# Mutating a nanobody against a peptidyl-prolyl isomerase

The starting design is a 114-residue nanobody modelled against a peptidyl-prolyl cis-trans isomerase. All structures and binding effects here are inferred by computation, not observed.

Target: MSELIIEDVTEGSGPEAKSGQQVSVHYTGWLKDNGQKFDSSKDRGQPFSFPLGAGHVIKGWDQGVQGMKVGGTRKLTIPAELGYGTRGAGGVIPPNATLVFEVELLGIN

Starting design: QVQLQESGGGLVQAGGSLRLSCAASGSTDNINTMGWYRQAPGKQREFVAISHYGSTKYAGSVKGRFTISRDNAKNTVYLQMNSLEPEDTAVYYCNVFRGIIEYWGQGTQVTVSA

Predicted structure:
Amino acid sequence: MSELIIEDVTEGSGPEAKSGQQVSVHYTGWLKDNGQKFDSSKDRGQPFSFPLGAGHVIKGWDQGVQGMKVGGTRKLTIPAELGYGTRGAGGVIPPNATLVFEVELLGIN
Amino acid sequence: QVQLQESGGGLVQAGGSLRLSCAASGSTDNINTMGWYRQAPGKQREFVAISHYGSTKYAGSVKGRFTISRDNAKNTVYLQMNSLEPEDTAVYYCNVFRGIIEYWGQGTQVTVSA
Repeated sequence: MSELIIEDVTEGSGPEAKSGQQVSVHYTGWLKDNGQKFDSSKDRGQPFSFPLGAGHVIKGWDQGVQGMKVGGTRKLTIPAELGYGTRGAGGVIPPNATLVFEVELLGIN
Repeated sequence: QVQLQESGGGLVQAGGSLRLSCAASGSTDNINTMGWYRQAPGKQREFVAISHYGSTKYAGSVKGRFTISRDNAKNTVYLQMNSLEPEDTAVYYCNVFRGIIEYWGQGTQVTVSA
């Protein structure tokens, strides 16, 4: 049960995101085990932008956002080894946590 | 996108105190989660303390001795380290957490001599 699970909630109709591109998303993240939200770009009122495939985000995102089309939303279930591993993120992400994200691809810049 | 600069490390005798500072710059709007980790030689980096949306949490080994605080106007986090012990010797790293990304500083050496 250590694999990335990718579920297309809505398939977008725009361009497809590929490694090396700067992408812009809205997202919300939860801990799978207790359903607790730990972060959302919507709470900040700003989309999050990053270079896809560059290791600037957790591995589950670099893998799971690949192939999304603009306008689409994916649900990503990310095992710990593709997230924050055995370390966690002190007091926010427990060790060995499985993460669940909903990611909406807003644009490719 | 966020740069972190630690300061305040150094050499101190057991029982002494140090205050570490970490200033965040760059894209610093709405930073709500900042913290400290440390890494002793030959060990994995370990959690020390975090300030997350105004709440604080500490590793058990430092609870009661270390205090994390923030100056939100300066985007700066502090770690007051009291009653230092030789086992606190490590490189101390500042951390900003934003859910799907972490930013790290370069680290500041803290050495506690017996």

Numbering is sequential along each chain, with no antibody scheme. The binder's CDR3 places Ile100 in a hydrophobic pocket formed by target Tyr27, Phe48, Val57, Trp61 and Phe101. Binder Phe97 lies against target Tyr84, Ala89, Val92 and Ile93, and binder Glu102 forms a salt bridge with target Arg87. CDR2 and the framework meet the target's Gly90–Val92 loop, while Asn30 in CDR1 rests on target Arg44.

Each mutant is built on and compared with the template, the best design so far. All mutations are in the binder.

## Asp29→Tyr + Arg98→Lys

Q: True or false: Asp29→Tyr + Arg98→Lys changes predicted binding very little.

A: True, so the template stays. Tyr29 rests on target Gln46, which aspartate only grazed, while binder Lys57 loses its packing on target Gly91. Lys98 keeps arginine's hydrogen bond to target Tyr27, as suits a bond made through the backbone.

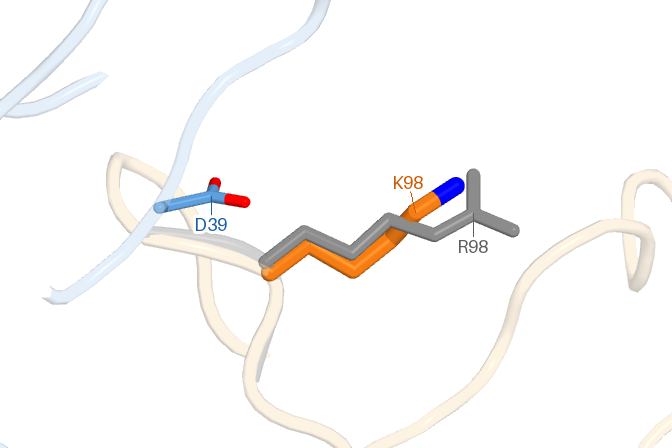
Arg98→Lys near target Asp39, with the old side chain gray, the new one orange and target residues blue. These views use one predicted model apiece and draw its polar contacts as dashes; only those that persist from model to model count as bonds in the text.

## Phe97→Leu + Ile100→Val

Q: Were the binder to carry Phe97→Leu + Ile100→Val, how would it fare?

A: Likely better, and this becomes the template. Leu97 only brushes target Tyr84 and Ala89. Val100 stays against target Val57, Trp61 and Phe101, gives up Tyr27 and Phe48, and switches its backbone hydrogen bond from Ile58 to Tyr84.

Binder Arg98 and Gly99 lose backbone bonds, but CDR1 gains: Asn30 reaches target Pro47 and Phe48, and Asn32 bonds to target Asp39. Smaller CDR3 side chains may let the nanobody settle differently, though neither mutation is tested alone.

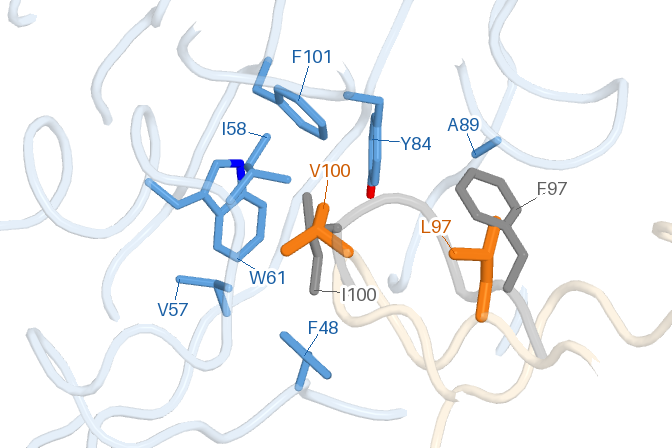
Ile100→Val and Phe97→Leu with target Val57, Trp61, Tyr84 and Phe101.

## Lys57→Gly + Arg98→Thr + Ile101→Leu

Q: Would Lys57→Gly + Arg98→Thr + Ile101→Leu be expected to loosen the grip?

A: Yes, greatly, and no reliable pose emerges. In the template, Arg98 lies on target Phe48 and bonds to the Ser49 backbone, while Ile101 covers target Phe48, His56 and Val57. Lys57 hardly meets the target, so disturbed packing around Phe48 is the likelier cause.

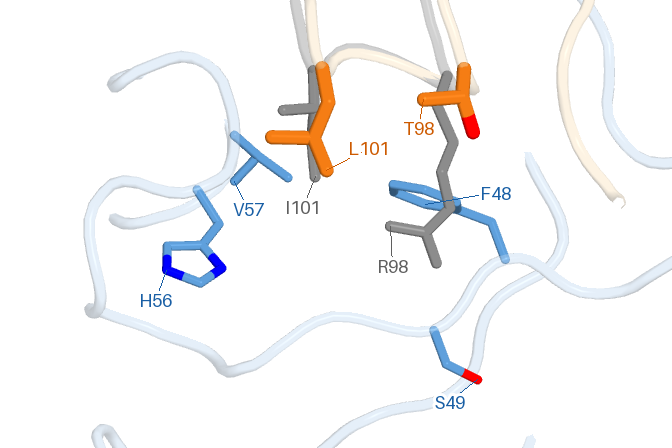
Ile101→Leu and Arg98→Thr with target Phe48, Ser49, His56 and Val57.

## His52→Lys + Leu97→Glu + Val100→Leu

Q: True or false: His52→Lys + Leu97→Glu + Val100→Leu barely alters predicted binding.

A: False; it deteriorates sharply, with no dependable placement. The template's His52 bonds to the backbone of target Phe38 and touches Val92. Glu97 would bring charge to a largely nonpolar patch, and Leu100 may crowd the pocket.

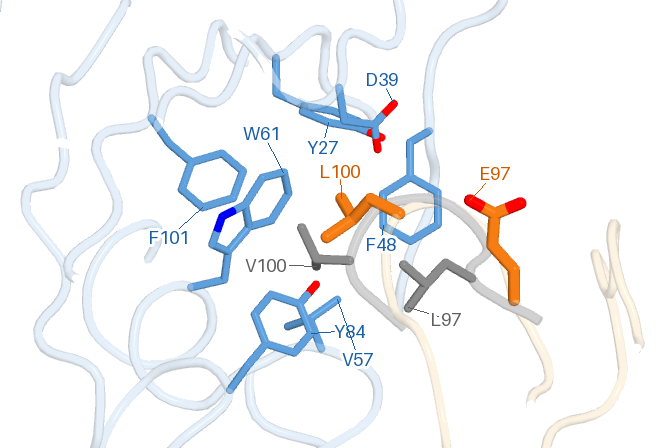
Val100→Leu and Leu97→Glu with target Val57, Trp61, Tyr84 and Phe101.

## Asp29→Leu + Arg98→Trp + Val100→Met

Q: How would a binder with Asp29→Leu + Arg98→Trp + Val100→Met fare?

A: Likely far worse, and its position is unresolved. Asp29 only skims target Gln46–Phe48, so suspicion falls on the bulky tryptophan replacing Arg98 beside target Phe48, or the longer methionine in the pocket.

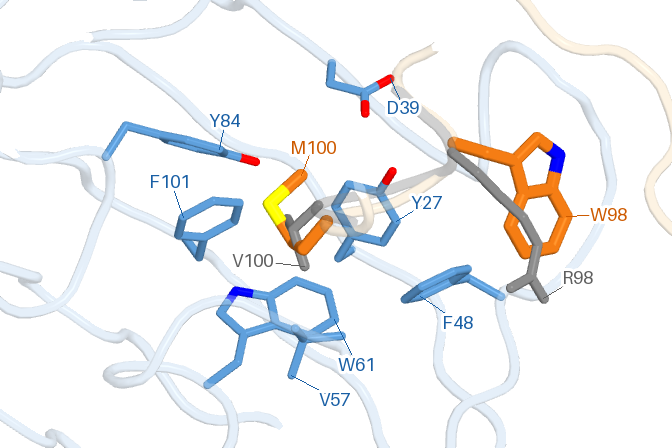
Val100→Met and Arg98→Trp with target Tyr27, Phe48, Trp61 and Phe101.

## Asn30→Thr + Asn32→Ile + Ile101→Val

Q: Would the Asn30→Thr + Asn32→Ile + Ile101→Val mutant lose grip?

A: No, its predicted grip is about the same, and the template stays. Thr30 gives up asparagine's bonds to target Arg44, Gln46 and Pro47. Ile32 trades a bond to target Asp39 for packing on Asp43 and Arg44. Val101 keeps target Phe48, leaves His56 and Val57, and adds a backbone bond to Tyr84. The pose shifts, and new contacts apparently offset the losses.

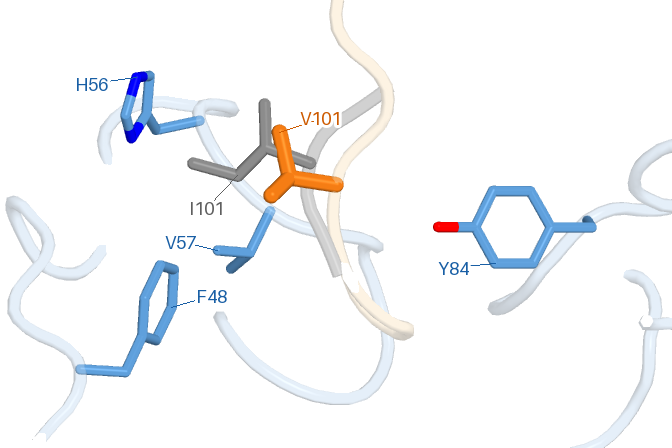
Ile101→Val with target Phe48, His56, Val57 and Tyr84.

## Ser55→Arg + Leu97→Phe + Val100→Ile

Q: True or false: Ser55→Arg + Leu97→Phe + Val100→Ile leaves predicted binding much the same.

A: False; it weakens. Neither residue at 55 holds a lasting contact. Phe97 and Ile100 restore their broad starting contacts, and neighbouring backbone bonds return, but binder Asn30 loses its bonds to target Arg44 and Pro47 and its packing on Phe48. A fuller CDR3 seems to come at CDR1's expense.

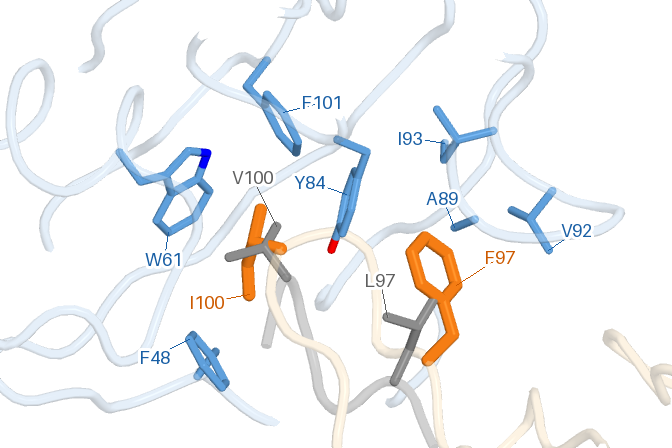
Val100→Ile and Leu97→Phe with target Phe48, Trp61, Tyr84 and Val92.

## Asp29→Met + Leu97→Tyr + Ile101→Phe

Q: What would Asp29→Met + Leu97→Tyr + Ile101→Phe do to binding?

A: Likely make it far worse; no convincing pose is found. Position 29 is peripheral, but rings replace both Leu97, near target Tyr84, and Ile101, on target Phe48, His56 and Val57. Together they may be too bulky for the pocket's rim.

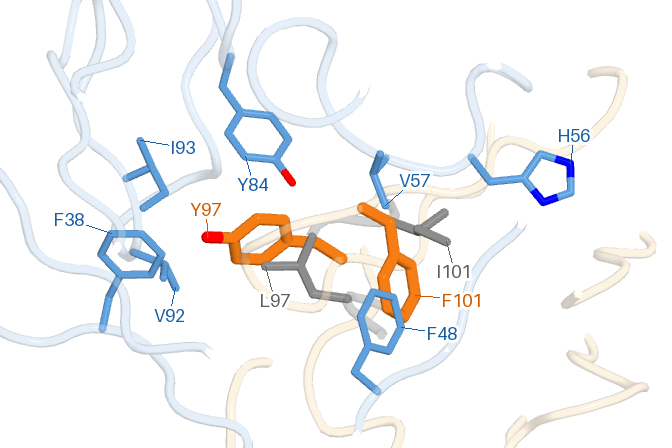
Ile101→Phe and Leu97→Tyr with target Phe48, His56, Tyr84 and Val92.

## Lys57→Asn + Ile101→Met

Q: If the Lys57→Asn + Ile101→Met mutant were made, would it lose grip?

A: Yes, its grip is predicted to loosen. Asn57 grazes target Gly91 as lysine did, and Met101 retains target Phe48, His56 and Val57. The contacts do not explain the decline, though flexible methionine may fit less snugly than isoleucine.

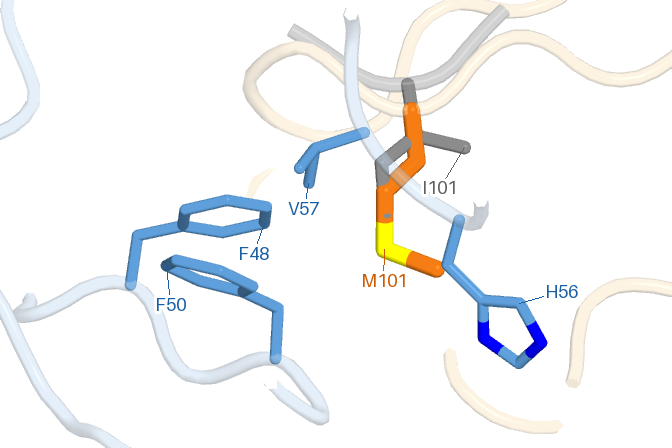
Ile101→Met with target Phe48, His56 and Val57.

## His52→Tyr + Gly99→Leu + Ile101→Leu

Q: True or false: His52→Tyr + Gly99→Leu + Ile101→Leu has little effect on predicted binding.

A: False; it falls steeply, leaving the pose uncertain. Gly99 sits close to target Tyr27, Asp39 and Phe48, where a side chain may not fit. The mutant also replaces His52 beside target Phe38 and reshapes position 101, so the cause is not isolated.

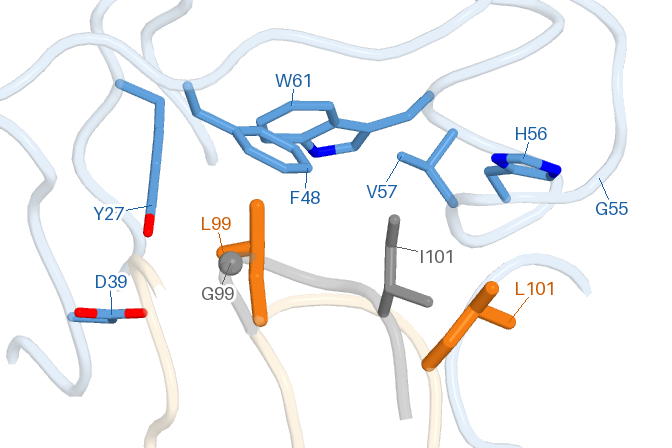
Ile101→Leu and Gly99→Leu with target Tyr27, Asp39, Phe48 and His56.

## Asp29→Asn + Gly99→Leu + Val100→Leu

Q: Were the binder to carry Asp29→Asn + Gly99→Leu + Val100→Leu, how would it compare?

A: Likely far worse, without a trustworthy pose. Asn29 is a mild change at the edge. Adjacent leucines, however, enlarge the loop tip where Val100 meets target Trp61 and Phe101, and probably keep it from seating.

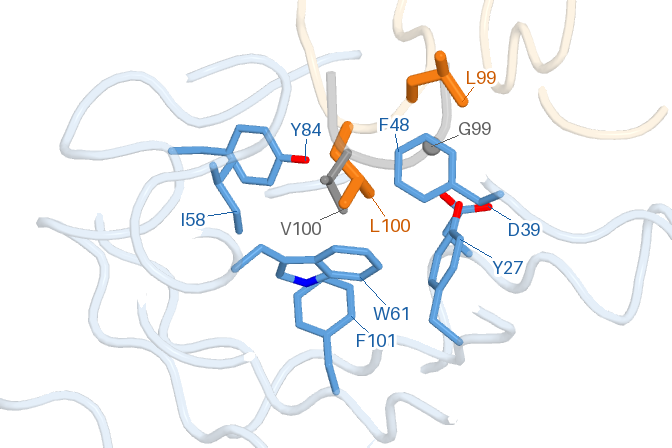
Val100→Leu and Gly99→Leu with target Tyr27, Asp39, Trp61 and Phe101.

## Ile50→Val + Tyr53→Phe + Glu102→Asp

Q: Would Ile50→Val + Tyr53→Phe + Glu102→Asp cost the binder grip?

A: Yes, a weaker hold is predicted. Val50 still touches target Gly90, and Asp102 keeps the salt bridge to target Arg87. Phe53, lacking tyrosine's hydroxyl, loses hydrogen bonds to target Asp39, Ser40 and Arg44 and merely leans on Arg44. That is the most plausible cause.

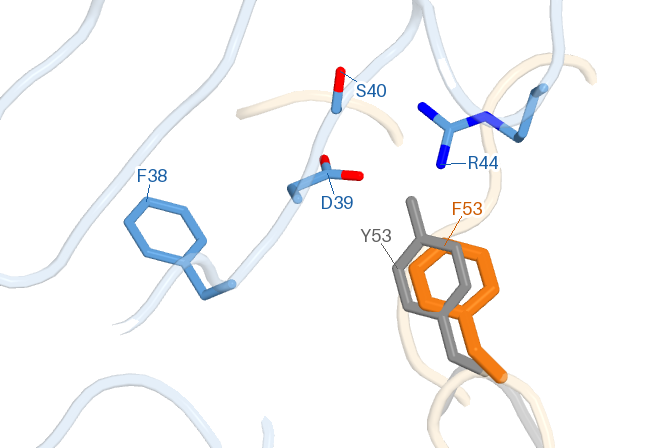
Tyr53→Phe with target Asp39, Ser40 and Arg44.

## Gly99→Tyr + Ile101→Leu

Q: True or false: Gly99→Tyr + Ile101→Leu hardly changes predicted binding.

A: False; it drops heavily, and the binder cannot be placed reliably. A ring at 99 probably crowds target Tyr27, Asp39 and Phe48. Leu101 may contribute too, since every mutant carrying it has fared badly.

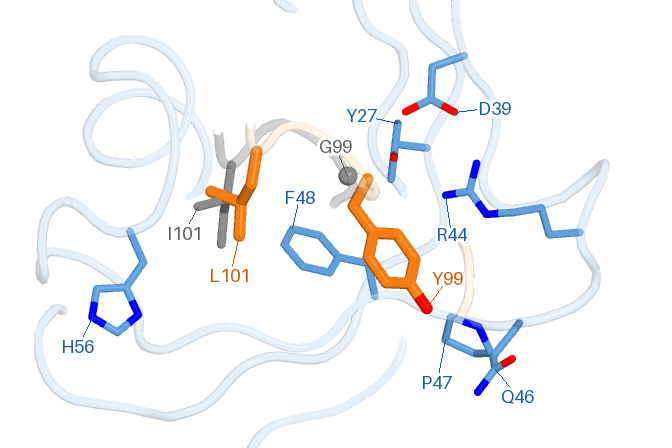
Gly99→Tyr and Ile101→Leu with target Tyr27, Asp39, Phe48 and His56.

## Asn30→Glu + Ile50→Phe

Q: How would the binder do with Asn30→Glu + Ile50→Phe?

A: Likely worse. Glu30 keeps target Phe48 but loses the bonds to Arg44, Gln46 and Pro47. Phe50 spreads from target Gly90 onto Gly91 and Val92, while binder Val100 trades target Ile58 for Phe48. The added packing apparently fails to repay the lost hydrogen bonds.

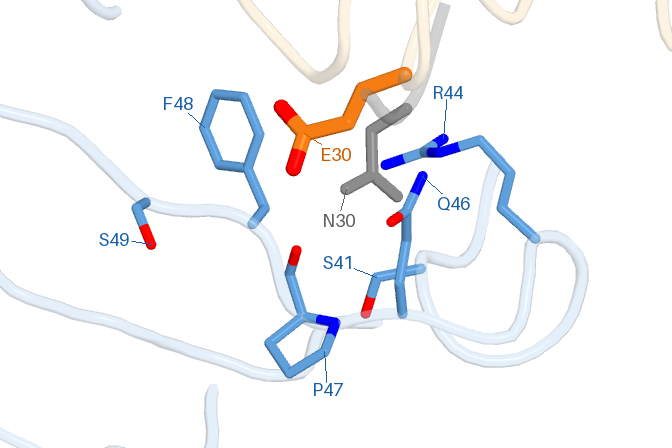
Asn30→Glu with target Arg44, Gln46, Pro47 and Phe48.

## Asn30→Asp + His52→Tyr

Q: Would the Asn30→Asp + His52→Tyr mutant lose its hold?

A: Yes, it is predicted to be far weaker, with no settled pose. Unlike asparagine, aspartate cannot donate side-chain hydrogen bonds, and its charge may be repelled by the backbone carbonyls of target Gln46 and Pro47. Replacing His52 beside target Phe38 could also matter.

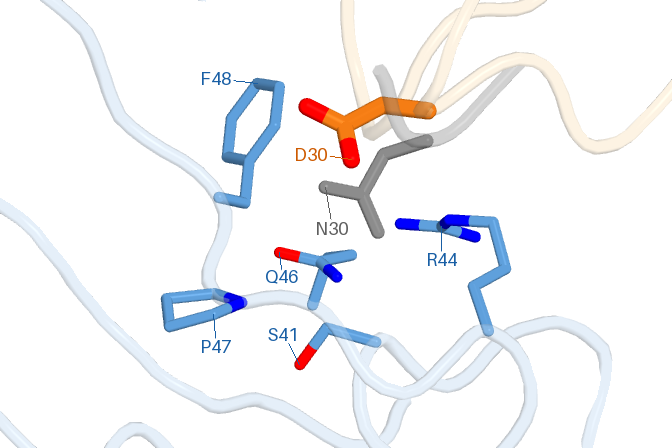
Asn30→Asp with target Arg44, Gln46 and Pro47.

## Ile50→Thr + His52→Tyr + Lys57→Arg

Q: True or false: Ile50→Thr + His52→Tyr + Lys57→Arg makes little difference to predicted binding.

A: False; it improves, and this becomes the template. Thr50 adds a hydrogen bond to the backbone of target Gly90 and packs against Gly91. Arg57 bonds to the Gly91 backbone, which lysine only brushed. Glycines leave their backbone accessible, which plausibly suits these donors.

Tyr52 gives up histidine's bond to target Phe38 and contact with Val92, but binder Asn32 now bonds to Phe38, and Leu97 settles against target Tyr84. No single mutation can be credited, though Tyr52 is evidently tolerated here.

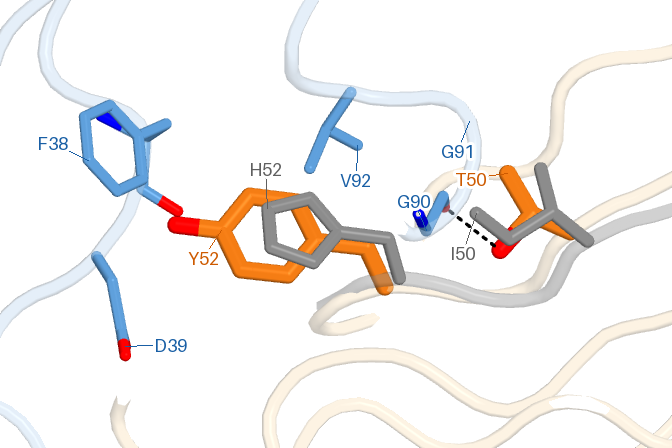
Ile50→Thr and His52→Tyr with target Phe38, Gly90, Gly91 and Val92.

## Asp29→Arg + Glu102→Pro

Q: Were the binder to carry Asp29→Arg + Glu102→Pro, how would it fare?

A: Likely far worse, and no credible pose appears. Proline cannot form Glu102's salt bridge to target Arg87 and may distort CDR3. Arg29 also reverses a charge beside target Gln46.

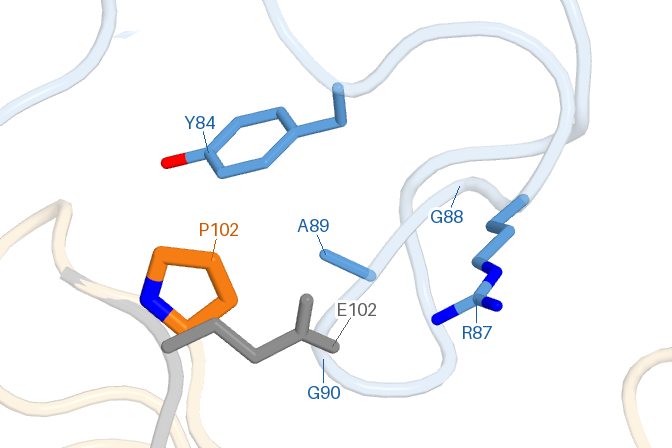
Glu102→Pro with target Tyr84, Arg87 and Ala89.

## Thr50→Tyr + Tyr52→Leu

Q: Would Thr50→Tyr + Tyr52→Leu loosen the grip?

A: Yes, the predicted loss is large. Tyr50 lies on target Gly91 and Val92 but forfeits threonine's bond to Gly90, which binder Thr33 picks up. Leu52 only skims target Phe38 and Val92. A ring at 50 may sit poorly against this loop, although the contacts hardly account for so large a drop.

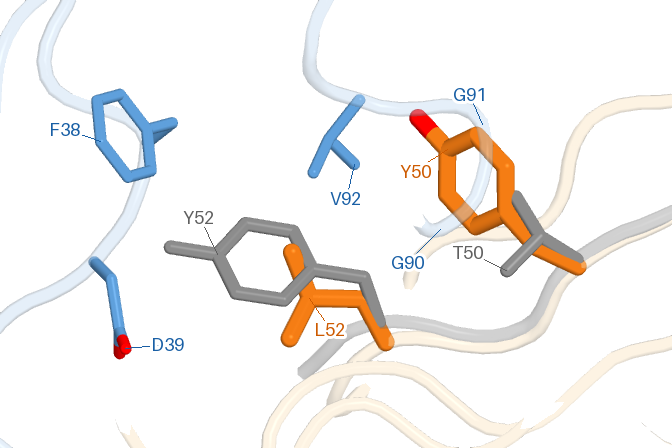
Thr50→Tyr and Tyr52→Leu with target Phe38, Gly90, Gly91 and Val92.

## Tyr52→His + Leu97→Phe

Q: True or false: Tyr52→His + Leu97→Phe changes predicted binding very little.

A: False; it deteriorates. His52 packs against target Phe38 and Val92, and Phe97 spreads beyond target Tyr84 to Phe38, Ala89, Gly90, Val92 and Ile93. Yet binder Asn30 loses its bonds to target Arg44, Gln46 and Pro47. Phe97 again coincides with a weaker CDR1 hold, this time with Val100 retained.

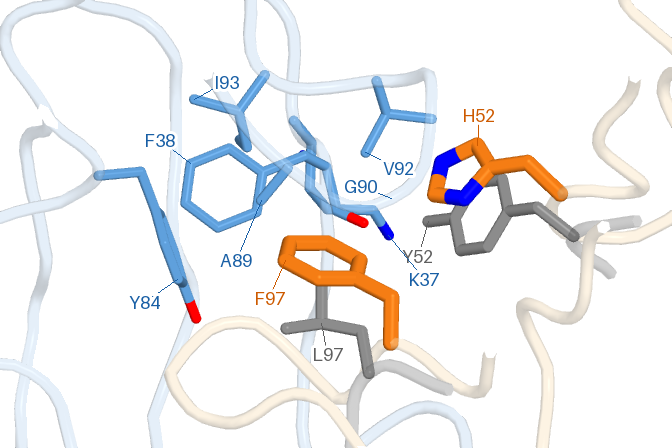
Leu97→Phe and Tyr52→His with target Phe38, Tyr84, Val92 and Ile93.

## The final design

The best design carries Ile50→Thr + His52→Tyr + Lys57→Arg + Phe97→Leu + Ile100→Val. It is predicted to bind far better than the start, with moderate confidence in the modelled interface.

Final design: QVQLQESGGGLVQAGGSLRLSCAASGSTDNINTMGWYRQAPGKQREFVATSYYGSTRYAGSVKGRFTISRDNAKNTVYLQMNSLEPEDTAVYYCNVLRGVIEYWGQGTQVTVSA

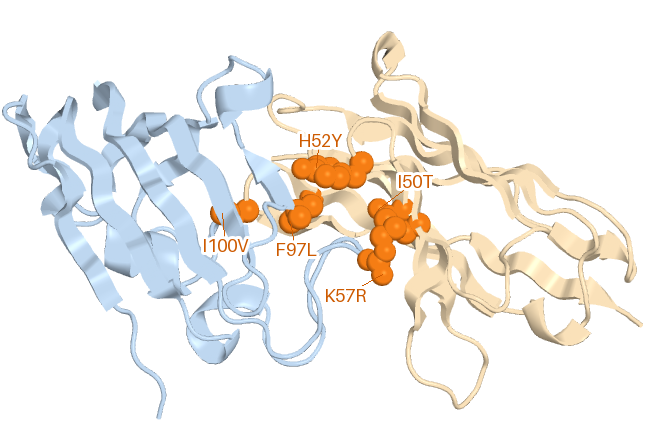
The final complex, with the target pale blue, the binder pale orange and side chains that differ from the start as orange spheres.

## What this target wants

In CDR3, the predictions favor compact hydrophobic residues: Val100 in the pocket by target Val57, Ile58, Trp61 and Phe101, Leu97 against target Tyr84, and isoleucine or perhaps valine at 101 on target Phe48. They also favor glycine at 99, Arg98 along target Phe48 and an acid at 102 facing target Arg87.

Around the pocket, they favor hydrogen bonding: Asn30 to target Arg44, Gln46 and Pro47, tyrosine at 53 near target Asp39, and Thr50, Arg57 and framework Tyr37 to the backbone of target Gly90 and Gly91.

They disfavor side chains at 99, residues larger than valine at 100, rings at 50 or 97, leucine, methionine or phenylalanine at 101, acids at 30 and proline at 102. Each preference is an inference from combined mutations. Overall, extra packing tends not to pay when it costs hydrogen bonds elsewhere.